# An antibody Fv against a CopG family transcriptional regulator

## The starting design

The starting design is an antibody Fv that lays its heavy chain (HC) CDR3 along the N-terminal strand of a CopG family transcriptional regulator from Myxococcota. Acidic residues of the light chain (LC) face the target's nearby basic side chains. All structures and binding effects described here are computed, and none has been measured.

Target sequence: MAKFKIKPPKSLRGRLKDVAKQHDFGSESALVEHFVTRGLKVYGAPEDAPLGDQVEHVVEDQGYSSADELIEHLLLRGLRAYEEAEDDPAKLEERLRGLGYID

Starting Fv: VH: EVQLVESGGGVVQPGRSLRLSCAASGFTFSKLGMHWVRQAPGKGLEWVAVIYYDSSKKYYADSVKGRFTISRDNSKSTLYLQMNNLRAEDTAVYYCARDLFMYIYLTGPGGLNLDYWGQGTLVTVSS VL: QSVLTQPPSVSAAPGQKVTISCSGSSSNIGDNDVSWYQQLPGTAPKLLIYDNSKRASGIPDRFSGSKSGTSATLGITGLQTGDEADYYCGTEDDSLDVNVFGGGTKLTVL

Computed backbone of the complex, before any changes:
């Protein structure tokens, strides 16, 4: 079974580390995995396919120019959700549920 | 079963060129990154190059940059290393190796997770 | 002269344990995952550990890996004469935009 790894762009790494620390994720990698897997599910990726095939599916289906563009978008979407609601835990929870990051 | 078989090694004079091949079988070659790693006699491992599954990104060690070119033909499940302007310090056993991960990288050569290796092919650069 | 420093050699008796260090910087081990390879005499290398601490398929649990800060460690317990080999750490270096192996450590089982 194919394994999956993402390395975030340098421009996002500081923000990812900050959000992971502030919101008690175990690591930057855990936060990245969370944003990507939940975001792919929201875009209707075939859940039984390997993660790379899910990425390729969403790239084509949603009109992204590349896997890199899709993954960067998913990371930015998650980061904005956390960063824009930092003062209000209830607002954060509502926003995360609406975006599909939590149940 | 996964197999990687290198070929194309031999004895050449400095300044000449050589092309290595690696025939892959037993897995979906077109889904995985591939690497070349070399080892000079009695020395340690030196990473040489990586190519992404779709050839979209290639990275090289500084010692070979500008002289070596990694390429692949997914329709033939074959990895290549074109080595130009060979030097004595290029003398080594050259291994091809498969990456464990199906990579989706935003930057960089992606690290080392080499779960299957070929037997190696010897390149000797000698005057 | 790798940017990843390993001791040139280590030794221990059968049944003992040994650790092998791999020392780097923030641009390699600090921000990137580490893997470990065993090379028995006259053979191709074999993956032992990936993602800092995960064992590759078929690797017994007496092999372990860990990472702290800019250093990584391979641990081997219950040493056997068949463990006599060269061991390499490997990772990505972000500043050089390359993958890199450590210089290697020869393990002798006395």
């Amino acid at each position: 079974m194919a394994k999956f790894k993402i390395k975030p762009p340098k421009s996002l790494r500081g923000r990812l580390k900050d959000v992971a620390k502030q919101h008690d994720f175990g690591s930057e990698s855990a936060l990245v995995e969370h944003f990507v897997t939940r975001g792919l599910k929201v875009y209707g990726a075939p859940e039984d396919a390997p993660l790379g095939d899910q990425v390729e599916h969403v790239v084509e289906d949603q009109g992204y120019s590349s896997a890199d563009e899709l993954i960067e978008h998913l990371l930015l979407r998650g980061l904005r959700a956390y960063e824009e609601a930092e003062d209000d835990p209830a607002k954060l929870e509502e926003r995360l549920r609406g975006l599909g990051y939590i149940d | 079963e996964v197999q990687l078989v290198e070929s194309g090694g031999g004895v050449v004079q400095p300044g000449r060129s050589l092309r290595l091949s690696c025939a892959a079988s037993g897995f979906t070659f077109s889904k995985l990154g591939m690497h070349w790693v070399r080892q000079a006699p009695g020395k340690g491992l030196e990473w040489v190059a990586v190519i992404y599954y779709d050839s979209s990104k290639k990275y090289y060690a500084d010692s070979v940059k500008g002289r070596f070119t990694i390429s692949r033909d997914n329709s033939k499940s074959t990895l290549y290393l074109q080595m130009n302007n060979l030097r004595a310090e290029d003398t080594a056993v050259y291994y091809c190796a498969r990456d464990l991960f199906m990579y989706i990288y935003l930057t960089g050569p992606g690290g080392l997770n080499l779960d299957y290796w070929g037997q190696g092919t010897l390149v000797t650069v000698s005057s | 002269q790798s940017v990843l420093t390993q001791p040139p050699s280590v030794s221990a008796a059968p049944g003992q344990k040994v650790t092998i260090s791999c020392s780097g910087s923030s641009s390699n081990i600090g921000d990137n995952d580490v893997s470990w390879y065993q090379q028995l005499p006259g053979t191709a290398p074999k993956l032992l550990i990936y993602d800092n601490s995960k064992r590759a398929s078929g690797i017994p649990d007496r092999f372990s890996g860990s990472k702290s800060g800019t250093s990584a460690t391979l641990g081997i317990t219950g040493l056997q004469t068949g463990d006599e080999a060269d061991y390499y750490c490997g990772t990505e270096d972000d500043s050089l935009d390359v993958n890199v192996f450590g210089g290697g450590t020869k393990l002798t089982v006395l």

Numbering runs sequentially along each chain. Binder residues are marked HC or LC, and unmarked residues belong to the target.

HC Leu100, HC Phe101 and HC Met102 cover the stretch from Ala2 to Lys5, while HC Ile104 reaches Phe4 and the helical residues Val55 and Ile71. The LC forms salt bridges with Lys5, Lys7, Arg13 and Lys17. Each candidate is made from, and compared with, the best design so far, called the incumbent.

## HC CDR3 and the target strand

The first candidate is HC Met102Ile. The methionine rests on Ala2 and hydrogen-bonds, backbone to backbone, with Lys3. Predicted affinity is higher, and this candidate becomes the incumbent. Isoleucine extends the backbone pairing to Lys5 and takes over contact with Phe4 from HC Phe101. Beta-branched residues favor extended conformations, which may help the loop pair with the strand.

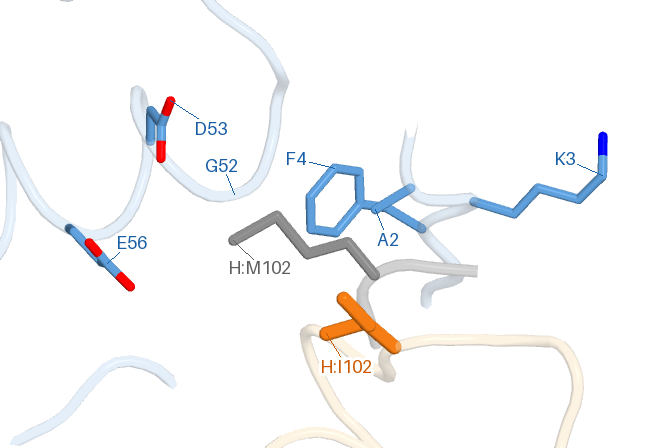
HC Met102Ile near Ala2, Lys3 and Phe4, with the old side chain gray, the new one orange and target residues blue. In every panel, a dashed line is a polar contact in that particular model; a bond that most other predictions lack is treated as absent in the text.

HC Tyr103Thr replaces a ring that lies against Lys5. The candidate is predicted to bind much more weakly. Threonine only grazes the lysine, and neighboring contacts with Phe4, Pro9 and Ile71 are lost. The ring probably both covers the lysine's hydrocarbon stem and braces the loop.

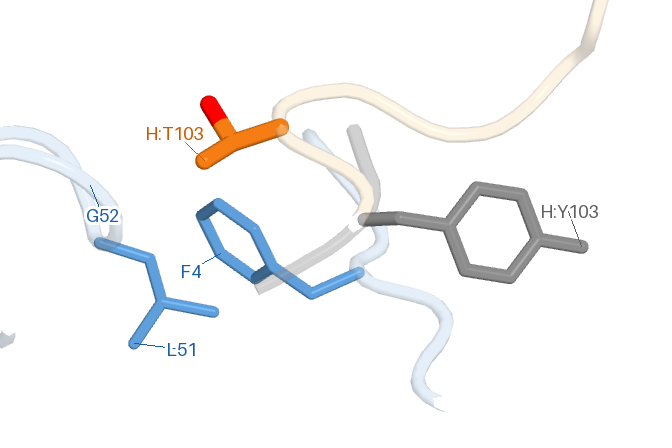
HC Tyr103Thr with Phe4, Leu51 and Gly52, the old binder superimposed on the new pose.

HC Tyr105Trp/Gly108Asp changes two loop positions. The tyrosine pairs with the Lys7 backbone, contacts Pro9, Asp68, Ile71 and Glu72, and hydrogen-bonds to Glu72; the glycine has no steady partner. Together the mutations are computed to be unfavorable. The aspartate gains a salt bridge to Arg13, but tryptophan merely brushes Lys7 and Asp68. The larger ring may fit poorly, although the two effects cannot be separated.

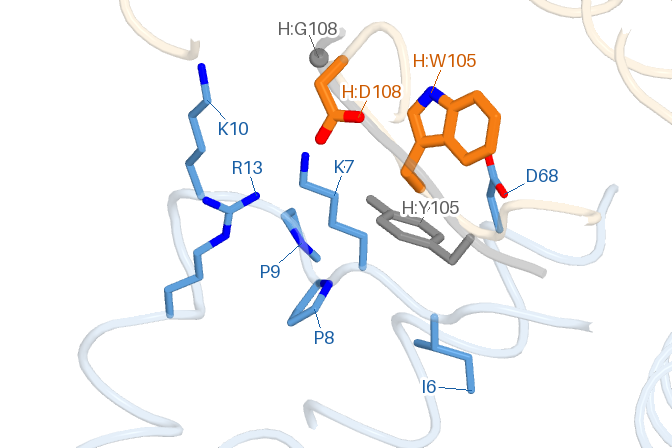
HC Tyr105Trp/Gly108Asp beside Lys7, Pro9, Arg13 and Asp68.

HC Leu100Ile moves the branch point of a side chain touching Lys3. Predicted affinity is lower. Isoleucine still touches Lys3, while HC Tyr105 gains Ile6 and loses its hydrogen bond to Glu72. These small changes offer no clear explanation.

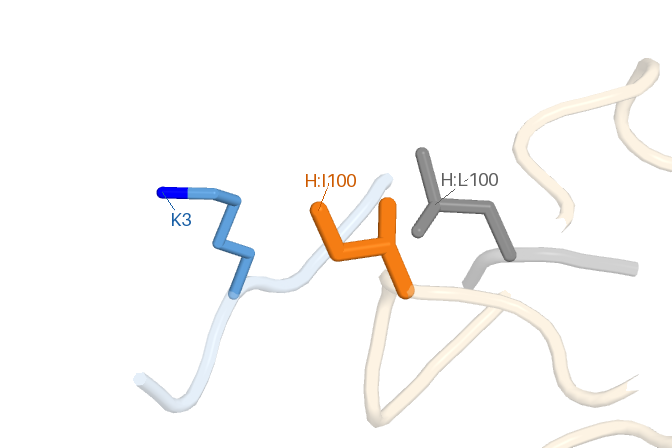
HC Leu100Ile next to Lys3.

## LC CDR3 and the basic patch

LC Asp94Arg reverses the charge of a residue that contacts Lys10 and forms a salt bridge with Arg13. The mutation is predicted to diminish binding greatly. The arginine sits close to Lys7 and Arg13, so repulsion probably replaces attraction.

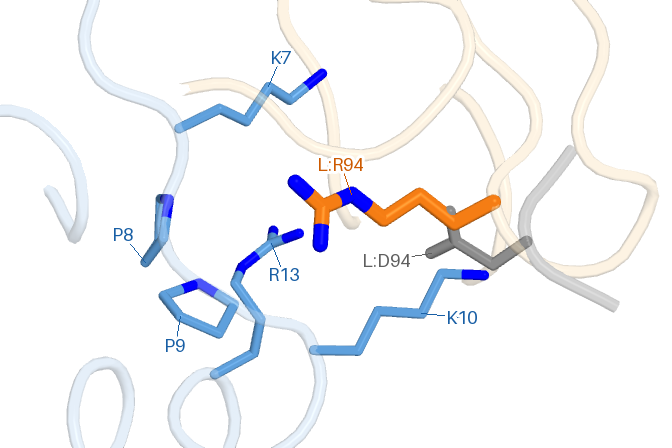
LC Asp94Arg among Lys7, Lys10 and Arg13.

LC Glu92Trp exchanges a salt-bridge partner of Lys7 for an aromatic residue. By the model, this candidate is far less likely to bind. Tryptophan hardly meets the lysine, the pose shifts, and HC Tyr105 leaves Pro9, Asp68 and Ile71. Lost charge pairing and added bulk may both contribute.

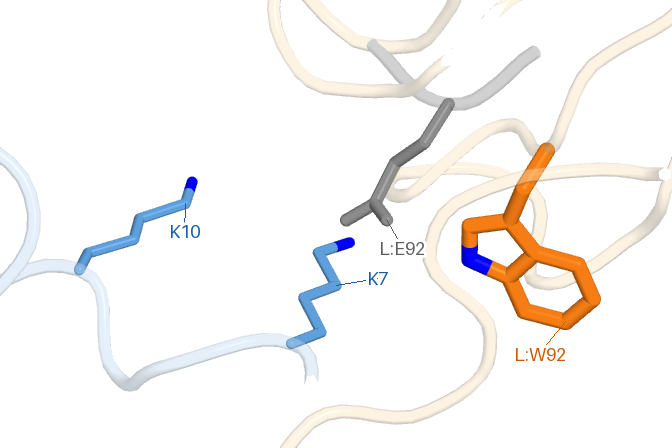
LC Glu92Trp near Lys7 and Lys10.

## Side chains along HC CDR3

HC Phe101Trp/Tyr105Ser enlarges the ring on Lys3 and Lys5 and removes the one lying among Pro9, Asp68, Ile71 and Glu72. The pair is predicted to diminish binding. Tryptophan keeps both lysines and adds Phe4, but serine makes only glancing contacts, and HC Tyr103 loses Lys5. Serine's inability to fill the vacated space is a plausible cause, though neither mutation is tested alone.

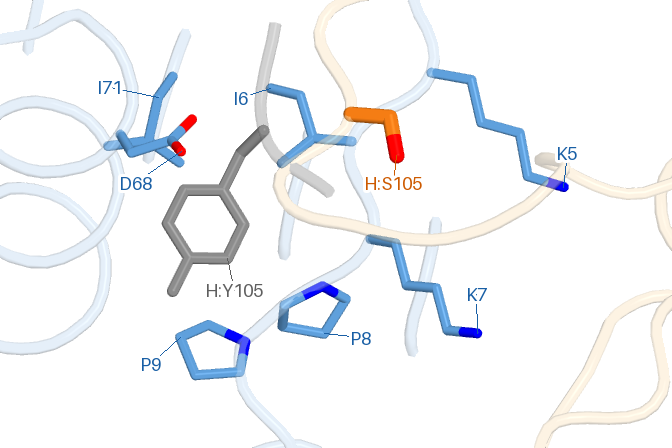
The HC Tyr105Ser mutation of this pair, with Lys7, Pro9, Asp68 and Ile71.

In HC Leu100Tyr/Ile102Trp, aromatic rings replace the leucine on Lys3 and the isoleucine that touches Phe4 and pairs with Lys3 and Lys5. The candidate is predicted to bind more weakly. Tyrosine retains Lys3, while tryptophan reaches Gly52 but gives up Phe4 and the backbone bond to Lys5. Poorer strand pairing may outweigh gains elsewhere, including a salt bridge from HC Lys57 to Asp68.

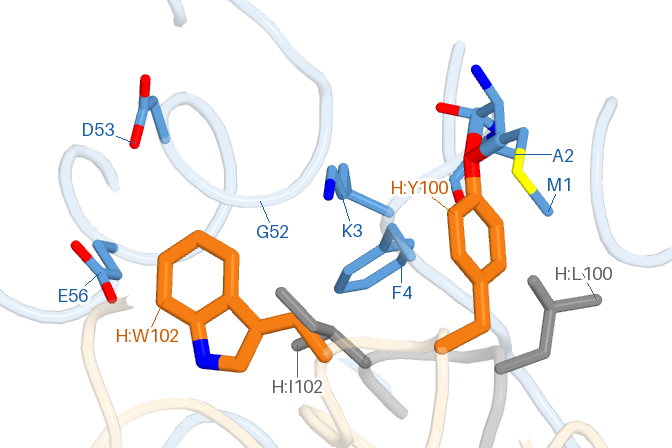
HC Leu100Tyr/Ile102Trp near Lys3, Phe4 and Gly52.

HC Phe101Leu substitutes an aliphatic side chain for the ring against Lys3 and Lys5. Predicted affinity is much lower. Leucine touches both lysines, so its own contacts do not explain the drop. Elsewhere, HC Tyr105 loses Glu72 and LC Lys54 approaches the like-charged Lys3. A flat ring may seat the loop better.

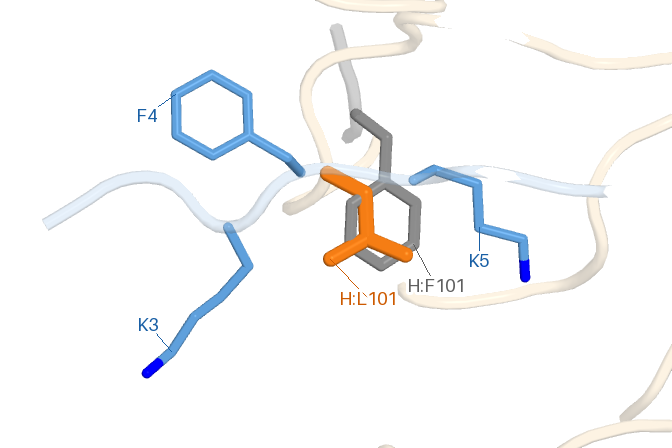
HC Phe101Leu alongside Lys3, Phe4 and Lys5.

HC Tyr103Asn puts a small amide in place of the ring on Lys5. It is computed to be strongly unfavorable. Asparagine scarcely reaches the lysine, the pose moves, and HC Ile104 loses Phe4, Ile71 and its backbone bond to Lys5. As with threonine, a small polar residue seems unable to support its neighbors.

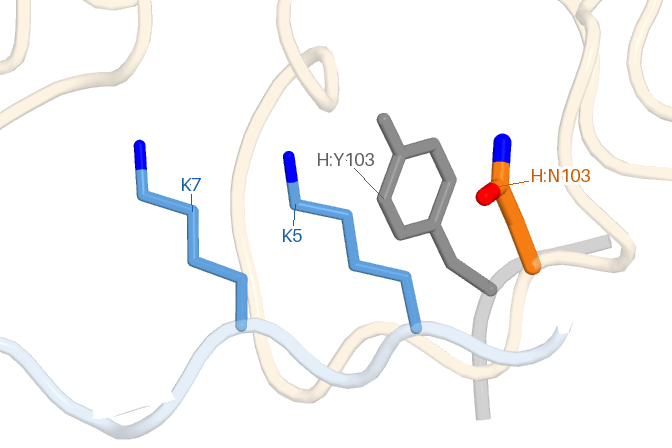
HC Tyr103Asn with Lys5 and Lys7.

HC Gly110Leu adds a side chain where the loop just skims Lys7. The model makes this candidate less likely to bind. Leucine gains no substantial contact, while HC Leu106 and LC Asn32 both lose Lys7. Glycine's small size or backbone freedom may help arrange these residues.

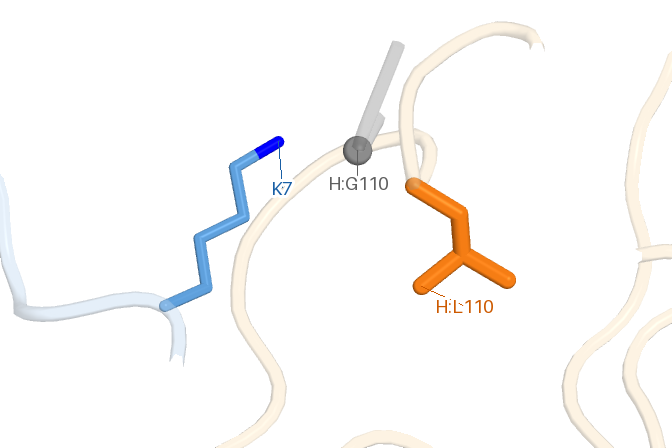
HC Gly110Leu near Lys7.

HC Tyr105Leu/Thr107Asp alters the tyrosine contacting Lys7, Pro9, Asp68, Ile71 and Glu72, together with a threonine that has no lasting contact. The combination is predicted to boost binding, and both mutations enter the incumbent. Leucine keeps all these partners, trading the hydrogen bond to Glu72 for a backbone-mediated one to Asp68. The aspartate settles against Pro9, HC Tyr103 gains Lys7, and HC Ile104 gains Ala67. Leucine may fit snugly, and the acid may suit the basic surroundings, but neither can be credited alone.

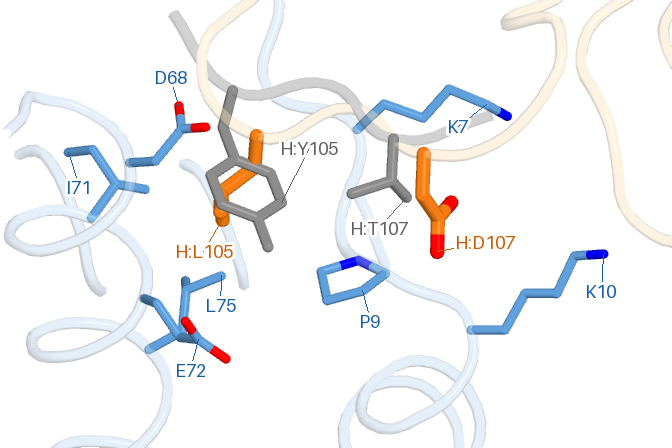
HC Tyr105Leu/Thr107Asp amid Pro9, Asp68, Ile71 and Glu72.

## LC partners of Lys5 and Lys7

LC Asp51Tyr replaces a CDR2 carboxylate that forms a salt bridge with Lys5. The candidate is predicted to bind far more weakly. Tyrosine makes little contact with the lysine, and contacts elsewhere with Lys7, Arg13 and Val55 disappear. The charge pair probably helps position the Fv.

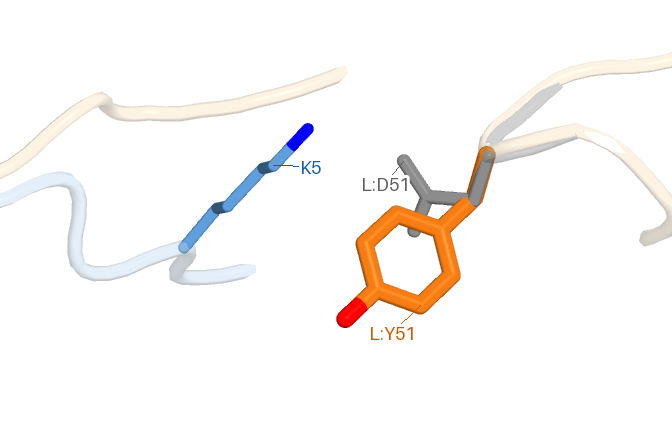
LC Asp51Tyr and Lys5, with the old binder overlaid on the new pose.

LC Asp51Trp/Glu92Ser changes salt-bridge partners of both Lys5 and Lys7. By the model, binding is much less likely. No reliable pose emerges, so new contacts cannot be assigned, but the result agrees with the single mutations that remove either acid.

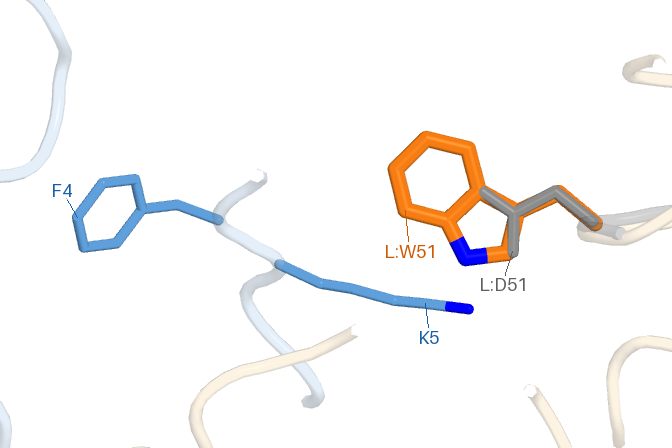
The LC Asp51Trp mutation of this pair near Phe4 and Lys5, with the variant overlaid on the earlier design's pose.

## The hydrophobic pocket between strand and helices

HC Ile104Trp enlarges a residue that contacts Phe4, Ile6, Val55, Ala67 and Ile71 and pairs with the Lys5 backbone. Predicted affinity is higher, making this the new incumbent. Tryptophan keeps those contacts, reaches Leu51 and Gly52, and adds a backbone hydrogen bond with Lys7. The indole probably fills nonpolar space that isoleucine leaves open.

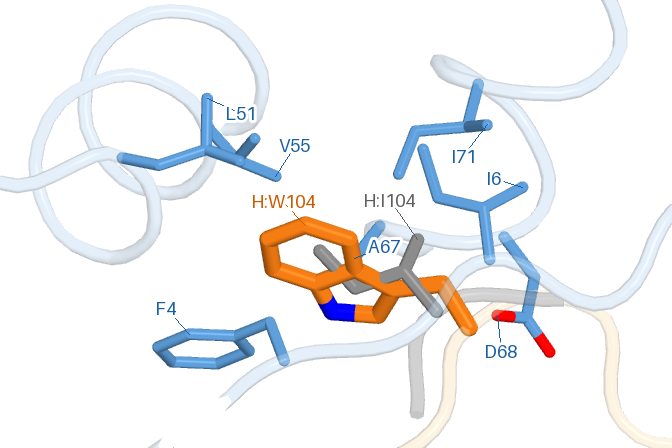
HC Ile104Trp among Phe4, Ile6, Leu51, Val55, Ala67 and Ile71.

HC Trp104Lys/LC Glu92Trp replaces that pocket-filling indole and the glutamate paired with Lys7. The combination is computed to be highly unfavorable. Lysine preserves the backbone bonds but loses Ile6, Leu51, Gly52 and Val55, and the LC tryptophan barely meets Lys7. A charge in the pocket is probably costly, but the LC mutation alone already lowers predicted affinity sharply in an earlier incumbent, so the lysine's share is unknown.

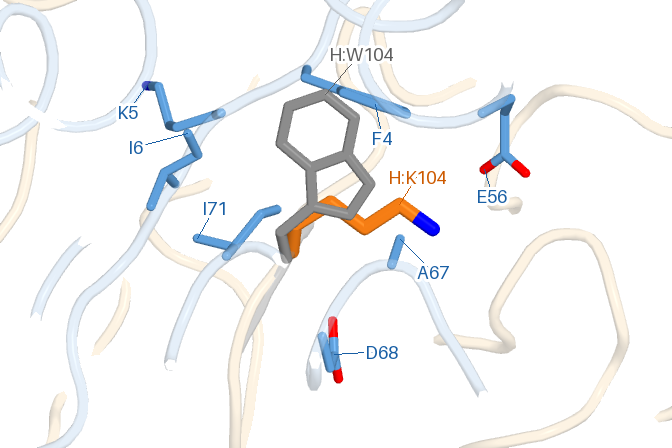
The HC Trp104Lys mutation of this pair near Phe4, Ala67 and Ile71.

HC Trp104Gly removes the side chain spanning Phe4, Ile6 and the helices. This is predicted to diminish binding. Of the tryptophan's interactions, only the backbone bond to Lys5 survives. New contacts elsewhere with Ala2 and Lys3 apparently cannot compensate for an empty pocket.

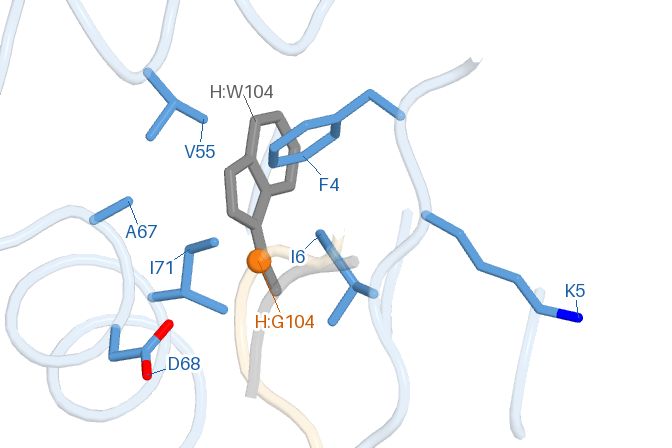
HC Trp104Gly with Phe4, Ile6, Val55 and Ile71.

HC Trp104Glu places a carboxylate where the indole meets the same nonpolar residues. Predicted affinity is far lower. Glutamate keeps the backbone bonds and touches Phe4 and Ile71, but lies close to Asp68. Because it fares worse than glycine, repulsion and partial burial of a charge probably add to the cost of lost packing.

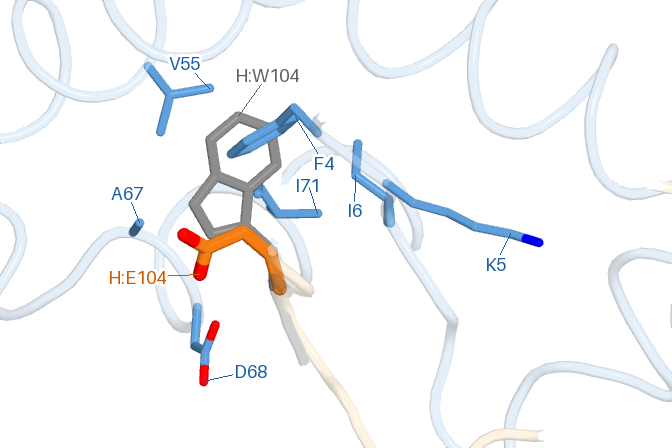
HC Trp104Glu near Phe4, Asp68 and Ile71.

## The complete interface

The best design overall carries HC Met102Ile/Ile104Trp/Tyr105Leu/Thr107Asp with an unchanged LC. It is predicted to bind much more tightly than the starting design, and its interface is modelled with confidence.

Final Fv: VH: EVQLVESGGGVVQPGRSLRLSCAASGFTFSKLGMHWVRQAPGKGLEWVAVIYYDSSKKYYADSVKGRFTISRDNSKSTLYLQMNNLRAEDTAVYYCARDLFIYWLLDGPGGLNLDYWGQGTLVTVSS VL: QSVLTQPPSVSAAPGQKVTISCSGSSSNIGDNDVSWYQQLPGTAPKLLIYDNSKRASGIPDRFSGSKSGTSATLGITGLQTGDEADYYCGTEDDSLDVNVFGGGTKLTVL

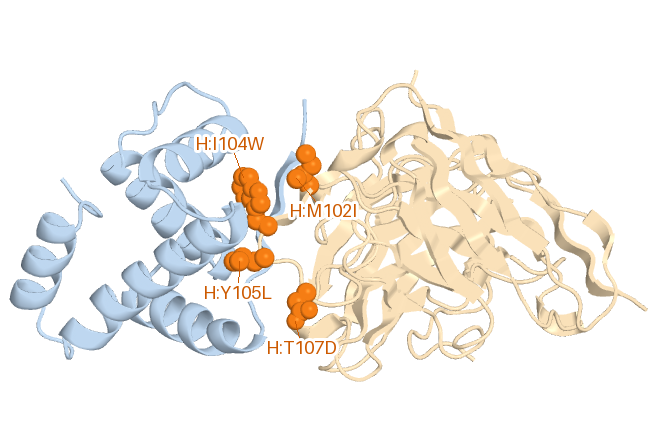
The whole final complex, with the target pale blue, the binder pale orange and side chains that differ from the start shown as orange spheres.

## What the target wants from a binder

The predictions favor an HC CDR3 that pairs its backbone with the strand from Lys3 to Lys7 and anchors a large hydrophobic residue beside it. Tryptophan at HC 104 best fills the pocket of Phe4, Ile6, Leu51, Val55, Ala67 and Ile71. Isoleucine at HC 102 suits the strand pairing, and aromatic rings at HC 101 and HC 103 cover the lysines. Leucine at HC 105 is favored in combination with aspartate at HC 107, while HC 100 is best left as leucine and HC 110 as glycine.

Around this core, the predictions favor carboxylates: LC Asp51 for Lys5, LC Glu92 for Lys7 and LC Asp94 for Arg13. They argue against trading these acids for bulky or positive residues, shrinking the HC 101 or HC 103 ring to a nonaromatic side chain, and leaving the pocket empty or placing a charge in it.